Scientist: A glutamate on the target's helical face sits among hydrogen-bonding side chains from our nanobody's CDR2. The target is a bacterial protein containing a LAGLIDADG homing endonuclease domain.

Its sequence is: MAIIRNAETIEAAKTLLRSYYERNGCIRFRQDQPEKGRLGGVELRFIVGNMNERREVSNALKVLSIPHGRVYRKQPTRRQWVVPLYTRVNIVRLLQLVQPENHENLLQRIQEIIKRKSKSESKLLDQN

The starting nanobody is: QVQLVESGGGSVQAGGSLRLSCAASGRTSSIDWMAWFRQAPGKERENVAVIWWTSGNAYYAESVKGRFTISRDNAKNTVYLQMNSLKPEDTAVYYCAAIEIDDDDGTTAPVKLYWGQGTQVTVSS

Folding the sequences together gives this model.
Amino acid sequence: MAIIRNAETIEAAKTLLRSYYERNGCIRFRQDQPEKGRLGGVELRFIVGNMNERREVSNALKVLSIPHGRVYRKQPTRRQWVVPLYTRVNIVRLLQLVQPENHENLLQRIQEIIKRKSKSESKLLDQN
Amino acid sequence: QVQLVESGGGSVQAGGSLRLSCAASGRTSSIDWMAWFRQAPGKERENVAVIWWTSGNAYYAESVKGRFTISRDNAKNTVYLQMNSLKPEDTAVYYCAAIEIDDDDGTTAPVKLYWGQGTQVTVSS
Repeated sequence: MAIIRNAETIEAAKTLLRSYYERNGCIRFRQDQPEKGRLGGVELRFIVGNMNERREVSNALKVLSIPHGRVYRKQPTRRQWVVPLYTRVNIVRLLQLVQPENHENLLQRIQEIIKRKSKSESKLLDQN
Repeated sequence: QVQLVESGGGSVQAGGSLRLSCAASGRTSSIDWMAWFRQAPGKERENVAVIWWTSGNAYYAESVKGRFTISRDNAKNTVYLQMNSLKPEDTAVYYCAAIEIDDDDGTTAPVKLYWGQGTQVTVSS
């Protein structure tokens, strides 16, 4: 029997992720390294301290149909792991659905990265 | 199947407190989340709070943070919503919900949603 996701379960996932992000989430904007031909990128992180928290975040993202990257250890000496989002599409979707504090500013910064990367790709195609 | 029974609604003056209860019965071992929703007159139903069933970790809508607390009692299969510093805008029918997420495959997770009948909360100024 197929179960159809509904608006209420999506809203509950948004509540969980918004509260979790504001407590234990962050976005990392990497610096440009033009001498190495690298433009900076973006990573959204949910910092988790145990298996229950990992499952809570992963399941809520699954309800929103937002895949995450492989969970990794933040530091070898601490019980902290990262549930990451690496793609700009998934980060934008999370920010638009969950709308954490200051999401409009974060979206603007990501849009600027998208514009810079598009220009860089156009330059590469012209050289080839 | 899961059956949910809410209790604890009523009338209170602004600034007051109420405690809602939601007793779950039936196939409760498959529940992933319990949640409270509310629907005010003329408005769409909104999520108020979510609790992860196994860990007890709780998450809140911005409109109720600092005033409402969701909690559970494992022995009674019961979830509570403690509502403090109530305001007239908290007036609504409050619904308990149980959410089961099927993580069977690599596709979008199917979700089962169970509802209680709702309990009225009225906050007068």

How do they meet?

Colleague: We number each chain sequentially, without an antibody scheme. That glutamate is target Glu56. The nanobody's CDR1 and CDR2 cover the nearby helices, while CDR3 reaches target Thr9 and Val63. Every structure and outcome here comes from computational prediction, with no assay behind it.

Scientist: Take Tyr59Ile in CDR2. The tyrosine lies against target Thr15, Leu16, Ser19 and Tyr20 and hydrogen-bonds to Glu56. What happens?

Colleague: Predicted affinity falls, and the complex cannot be placed reliably. Isoleucine remains hydrophobic, but probably lacks the ring's coverage and certainly lacks its hydroxyl. The starting sequence stays as the working design.

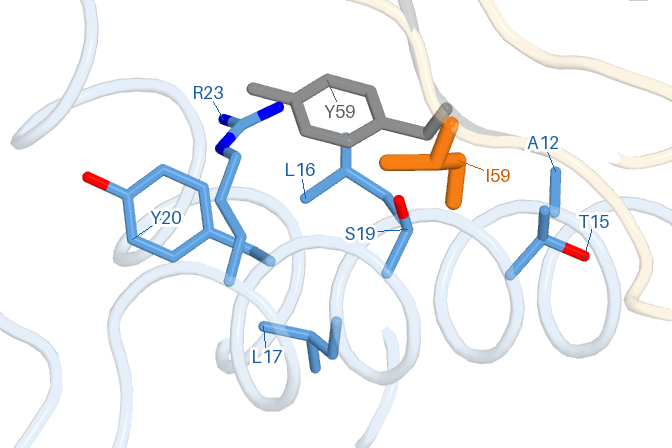
Tyr59Ile overlaid on the earlier pose near target Thr15, Leu16, Ser19 and Tyr20, with the old side chain gray, the new one orange and target residues blue. Here and below, any dashes link polar atoms that lie close in one sampled model; the text goes by what most predictions agree on, which may be fewer bonds.

Scientist: What about Val111Thr in CDR3, where valine touches target Thr9?

Colleague: It is predicted to be strongly beneficial, and becomes the working design. Threonine keeps that contact. Elsewhere, binder Glu62 no longer crowds the like-charged target Glu22, though binder Lys65 loses its salt bridge there and Leu113 leaves target Thr9. A hydroxyl on a valine-shaped residue may suit this polar spot, but the contacts don't explain so large a gain.

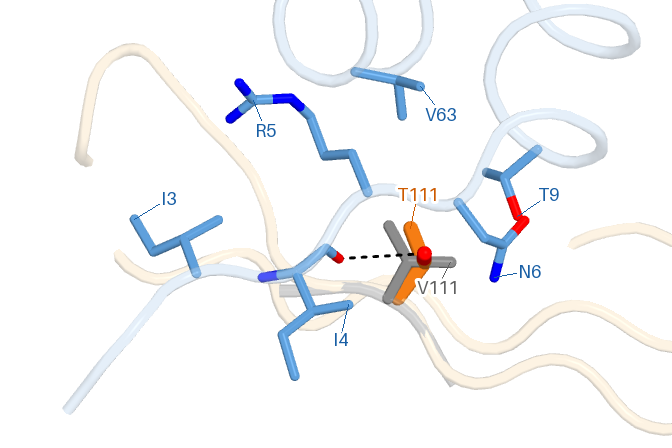
Val111Thr beside target Arg5, Asn6 and Thr9.

Scientist: And Thr111Glu, replacing that threonine against target Thr9?

Colleague: The candidate ranks far lower, with no dependable binding geometry. A longer, charged side chain may be hard to accommodate where a compact one fits. Thr111 stays.

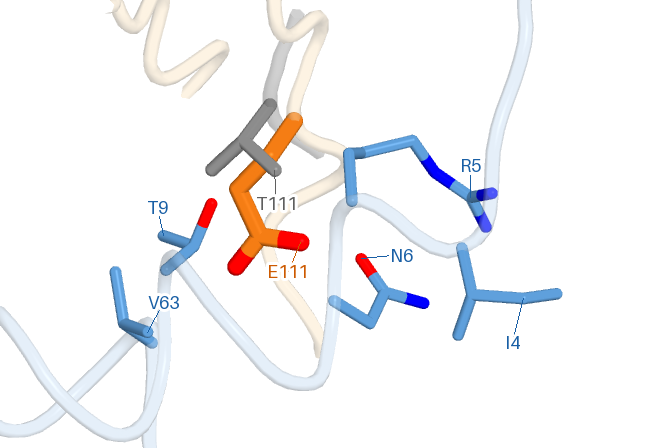
Thr111Glu near target Arg5, Asn6, Thr9 and Val63.

Scientist: Suppose we combine Ile99Leu, Gly106Ser, Thr111Ala and Leu113Val in CDR3. Ile99 and Thr111 contact target Thr9, Gly106 grazes target Lys62, and Leu113 meets target Asn6.

Colleague: That set is expected to hurt badly, so none is kept. The model finds no convincing arrangement. Disturbed packing around target Thr9 is plausible, but no single mutation can be blamed.

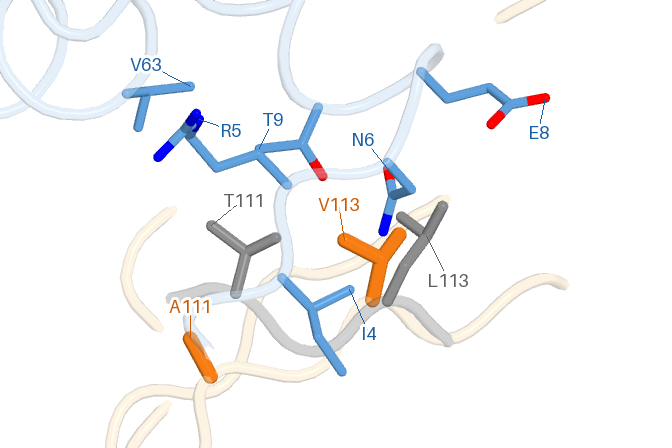
Thr111Ala and Leu113Val overlaid on the earlier pose near target Asn6, Glu8 and Thr9.

Scientist: How does Tyr59Asp fare? Here the tyrosine touches target Leu16, Ser19 and Tyr20 and bonds to Glu56.

Colleague: Predicted affinity drops sharply, and the placement is uncertain. Aspartate would strip away the aromatic surface and bring negative charge toward target Glu56, both likely costs. We keep tyrosine.

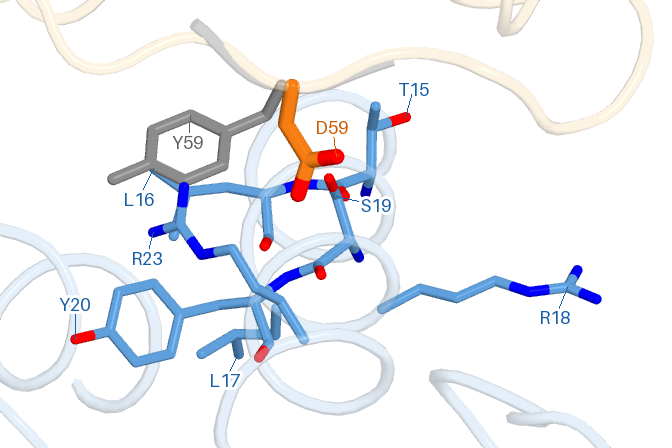
Tyr59Asp overlaid on the earlier pose by target Leu16, Ser19 and Tyr20.

Scientist: Next is Trp52Thr in CDR2. The tryptophan rests on target Arg55, Glu56 and Asn59.

Colleague: Predicted affinity rises greatly, and this is now the working design. Threonine touches target Glu56 and hydrogen-bonds to it, while binder Ala109 gains a backbone hydrogen bond with target Lys62. Removing the bulky ring may let the nanobody settle more comfortably against the helix.

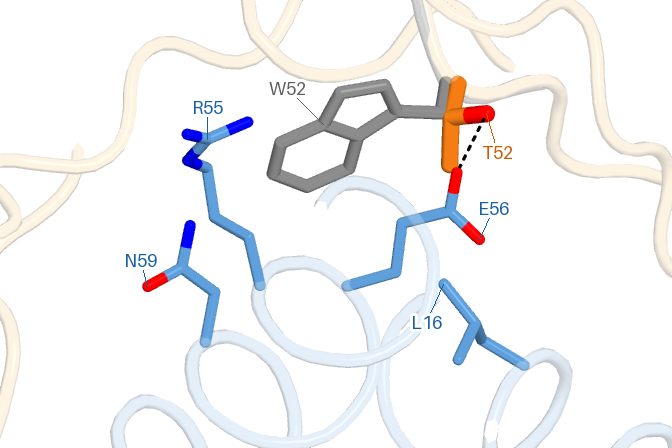
Trp52Thr facing target Arg55, Glu56 and Asn59.

Scientist: With Thr52 touching and bonding to target Glu56, what does Thr52Asn do?

Colleague: It is predicted to be neutral, so threonine remains. Asparagine preserves both interactions. Binder Ser55 and Asn57 lose their hydrogen bonds to target Glu56, while Tyr59 gains packing against it. The polar network seems able to rearrange at little cost.

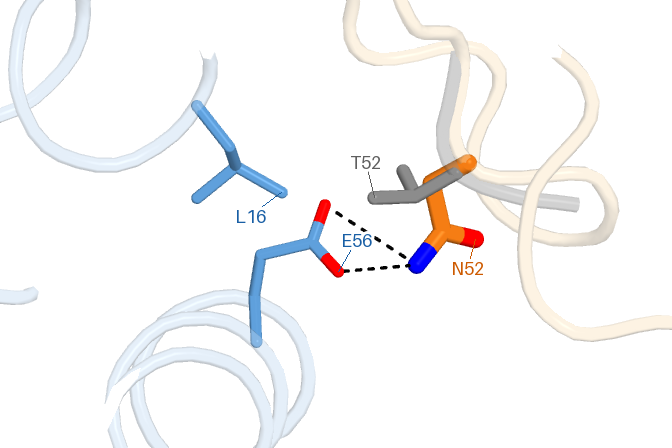
Thr52Asn with target Leu16 and Glu56.

Scientist: Consider Tyr59Trp, at the ring that spans target Thr15, Leu16, Ser19 and Tyr20 and bonds to Glu56.

Colleague: This ranks much lower and is set aside. No trustworthy complex emerges. Aromatic character alone seems insufficient: tryptophan is wider and cannot put a donor where tyrosine holds its hydroxyl.

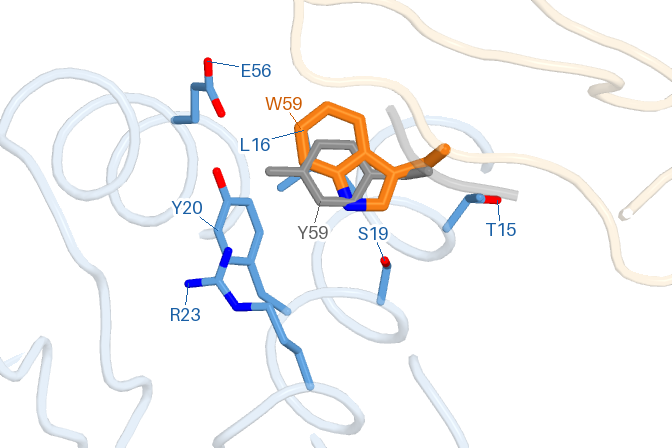
Tyr59Trp among target Thr15, Leu16, Ser19, Tyr20 and Glu56.

Scientist: And Val50Tyr? That CDR2 valine sits against target Ala12 and Thr15.

Colleague: It is predicted to be severely deleterious, leaving the docking unresolved. Valine already reaches the helix, so there is probably too little room for a ring. Val50 stays.

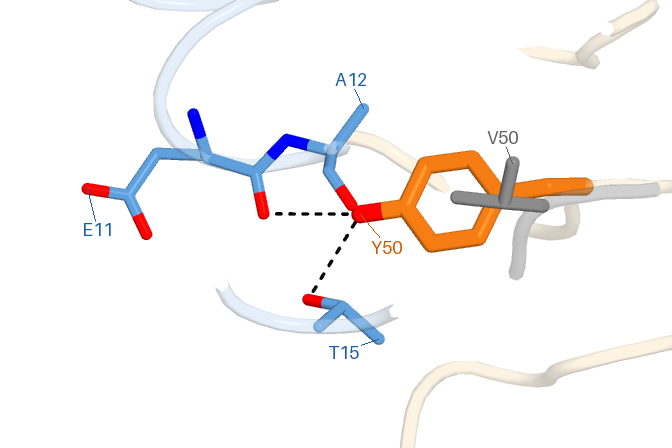
Val50Tyr beside target Glu11, Ala12 and Thr15.

Scientist: Now take Tyr59Asn, Thr107Ile, Thr111Ala and Tyr114Gly together. Tyr59 has its helix contacts and bond to target Glu56, Thr107 touches target Pro67, Thr111 meets target Thr9, and Tyr114 brushes target Met1.

Colleague: Predicted affinity decreases, so the working design stands. The binder's new Asn59 touches target Thr15, Leu16 and Ser19 and hydrogen-bonds to Ser19, but loses Tyr20 and Glu56. The other mutated positions keep their partners, and CDR2's contacts shift. Losing tyrosine's reach may contribute, though this candidate cannot isolate it.

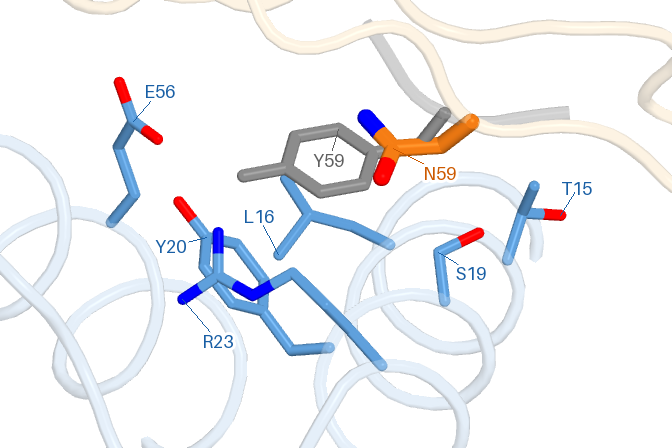
Tyr59Asn near target Thr15, Leu16, Ser19, Tyr20 and Glu56.

Scientist: What comes of Thr111Phe, at the contact with target Thr9?

Colleague: It is expected to hurt, and is not adopted. Phenylalanine touches target Arg5 and Asn6 as well as Thr9, but binder Ala109 loses its packing and backbone bond with target Lys62. The ring may gain local contact by displacing the rest of the loop.

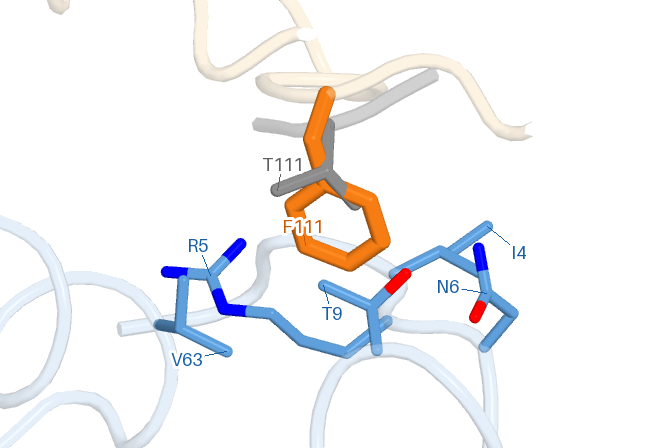
Thr111Phe against target Arg5, Asn6 and Thr9.

Scientist: Another candidate combines Val50Tyr, Ser55Lys, Asn57Pro and Leu113Ile. Val50 contacts target Ala12 and Thr15, Ser55 touches target Asn52, both Ser55 and Asn57 bond to target Glu56, and Leu113 skims target Glu8 and Thr9.

Colleague: Predicted affinity falls steeply, with no credible placement, and we keep none of them. Val50Tyr does comparable damage alone, so it could account for this. The result says little about the others.

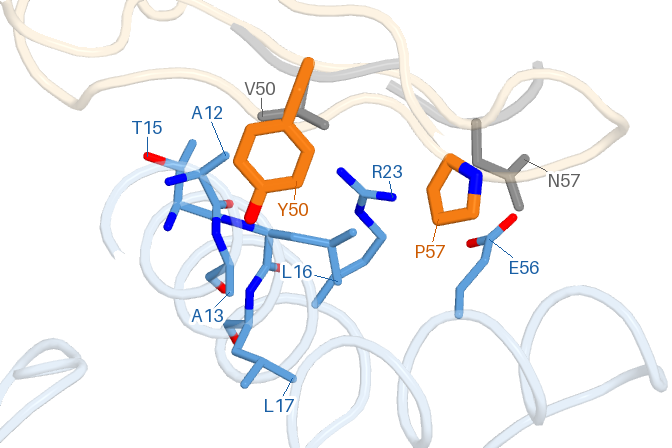
Val50Tyr and Asn57Pro overlaid on the earlier pose near target Ala12, Thr15, Leu16 and Glu56.

Scientist: How about Thr52Ile, where threonine touches target Glu56 and donates a hydrogen bond?

Colleague: It ranks about level, and Thr52 is retained. Isoleucine touches target Glu56 without the bond. Binder Thr108 gains contact with target Arg5, while Ser55 and Ile101 lose some packing. Since threonine, asparagine and isoleucine fare alike, their advantage over tryptophan probably comes from size more than hydrogen bonding.

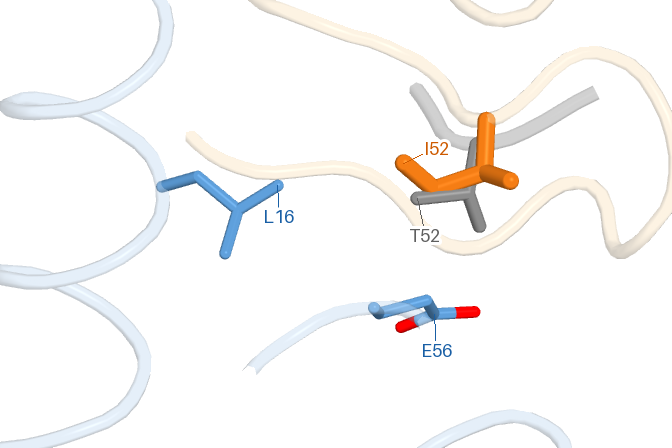
Thr52Ile next to target Leu16 and Glu56.

Scientist: Then Tyr59Arg, again replacing the ring on target Thr15, Leu16, Ser19 and Tyr20 and its bond to Glu56?

Colleague: Predicted affinity decreases markedly, so tyrosine stays. Arginine contacts target Leu16, Ser19 and Tyr20 and hydrogen-bonds to Ser19, but misses Thr15 and Glu56. It also lies near target Arg23, where repulsion may add to the cost of losing tyrosine's fit.

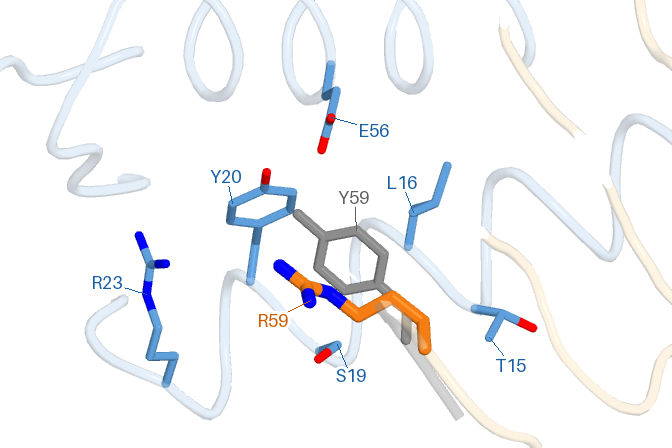
Tyr59Arg near target Leu16, Ser19, Tyr20, Arg23 and Glu56.

Scientist: What about Met34Val, Thr54Ser, Thr107Pro and Leu113Ile? Met34 in CDR1 and Thr54 in CDR2 have no consistent target contact. Thr107 touches target Pro67, and Leu113 lightly meets target Glu8 and Thr9.

Colleague: Together they are predicted to be beneficial, and all enter the working design. Ser54 makes a backbone hydrogen bond with target Asn52, and binder Asn57 switches its bond from target Glu56 to Glu53. Val34 and Pro107 have no lasting contact, while Ile113 grazes target Asn6, Glu8 and Thr9. A better-seated CDR2 or stiffer CDR3 could be responsible, but the credit belongs to the set.

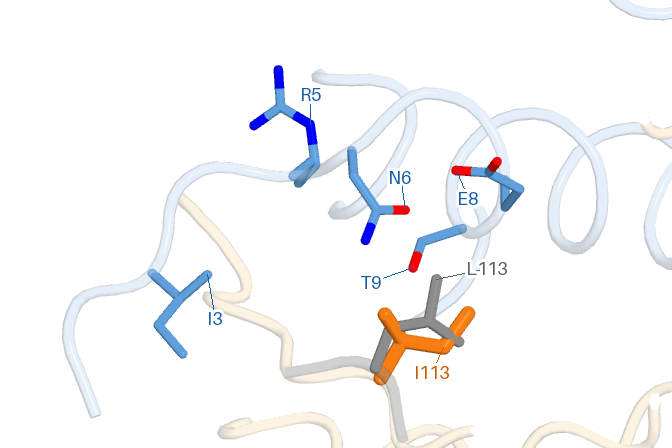
Leu113Ile near target Asn6, Glu8 and Thr9.

Scientist: Consider Trp33Phe, Thr52Trp, Asn57Ser and Thr111Ser. Trp33 in CDR1 covers target Ala12, Ala13, Leu16 and Ala60. Thr52 bonds to target Glu56, Asn57 bonds to target Glu53, and Thr111 touches target Thr9.

Colleague: The candidate ranks far lower and is dropped. The nanobody docks differently: Trp52 takes over Trp33's patch and bonds to the backbone of target Ala12. Phe33 moves to target Thr9, Ser57 touches target Leu16, and Ser111 only brushes target Met1 and Ile4. Filling that patch from another position apparently cannot compensate, though the individual effects are entangled.

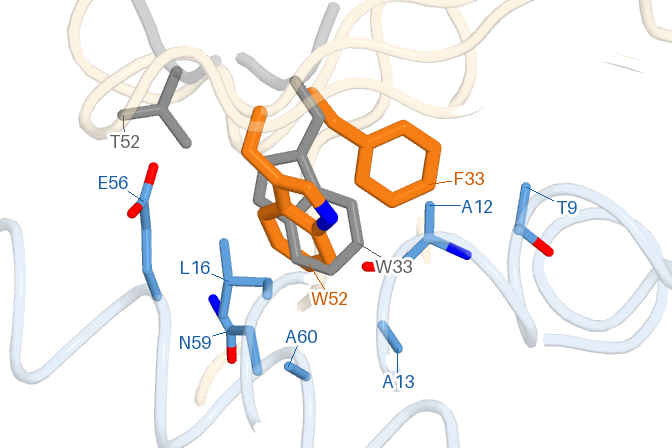
Thr52Trp and Trp33Phe with target Thr9, Ala12, Ala13, Leu16, Glu56 and Ala60.

Scientist: And Trp33Lys alone, at the ring covering target Ala12, Ala13, Leu16 and Ala60?

Colleague: It is expected to hurt greatly, and no reliable complex is predicted. Those nonpolar side chains likely suit a broad ring and offer nothing to offset a buried charge. Trp33 stays.

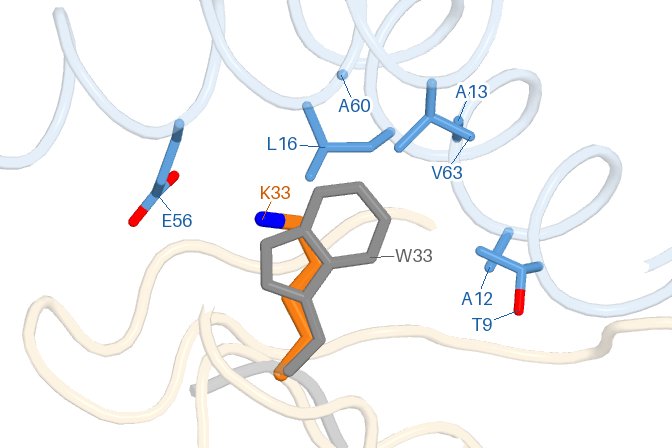
Trp33Lys overlaid on the earlier pose by target Ala12, Ala13, Leu16 and Ala60.

Scientist: What does Ile101Val do in CDR3, where isoleucine contacts target Asn59?

Colleague: Predicted affinity is essentially unchanged, so we keep isoleucine. Valine touches target Asn59 and also Val63, suggesting that either branched hydrophobic residue fits.

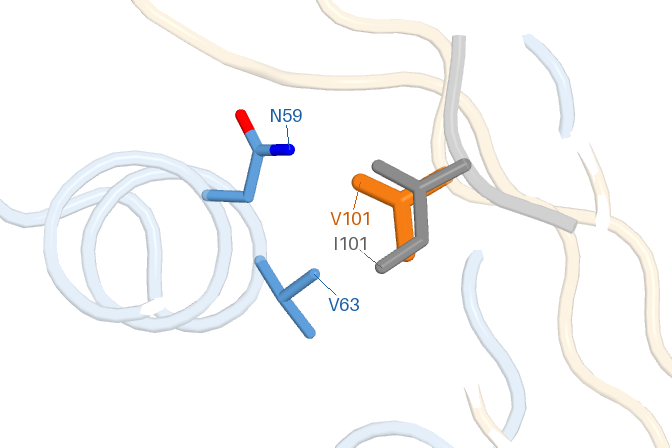
Ile101Val beside target Asn59 and Val63.

Scientist: Which design comes out best overall?

Colleague: The one carrying Met34Val, Trp52Thr, Thr54Ser, Thr107Pro, Val111Thr and Leu113Ile. It ranks far above the start, and its interface is predicted with confidence.

Its sequence is: QVQLVESGGGSVQAGGSLRLSCAASGRTSSIDWVAWFRQAPGKERENVAVITWSSGNAYYAESVKGRFTISRDNAKNTVYLQMNSLKPEDTAVYYCAAIEIDDDDGPTAPTKIYWGQGTQVTVSS

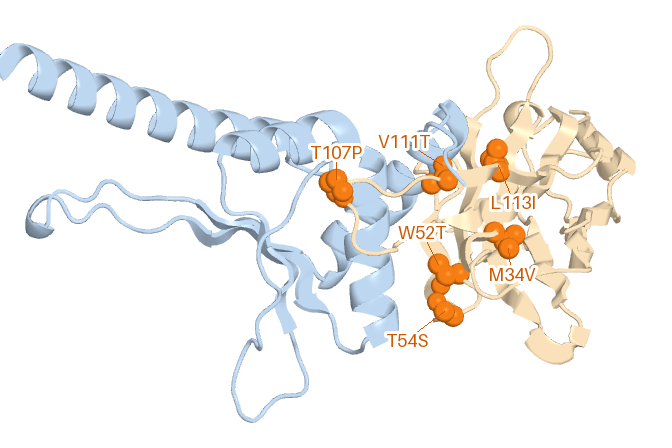
The final complex, with the target pale blue, the binder pale orange and side chains that differ from the start as orange spheres.

Scientist: So what does this target want from a binder?

Colleague: The predictions favor tryptophan at binder position 33, over the nonpolar patch of target Ala12, Ala13, Leu16 and Ala60. They favor tyrosine at 59, lying along the helix from target Thr15 to Arg23 and bonding to Glu56. Position 50 suits compact valine, and 111 suits threonine against target Thr9.

At 52, a small or medium side chain is preferred, polar or not, with neighboring CDR2 residues supplying hydrogen bonds to target Asn52, Glu53 and Glu56. Position 101 accepts isoleucine or valine. Framework residues also take part in the modelled interface: Phe37 and Trp115 meet target Glu8, Asn47 bonds to target Thr15, and Glu62 and Lys65 form salt bridges with target Arg18 and Glu22, respectively.

The predictions argue against bulky rings at 50, 52 and 111, against the charged replacements tried at 33, 59 and 111, and against giving up Tyr59 even for a larger aromatic residue.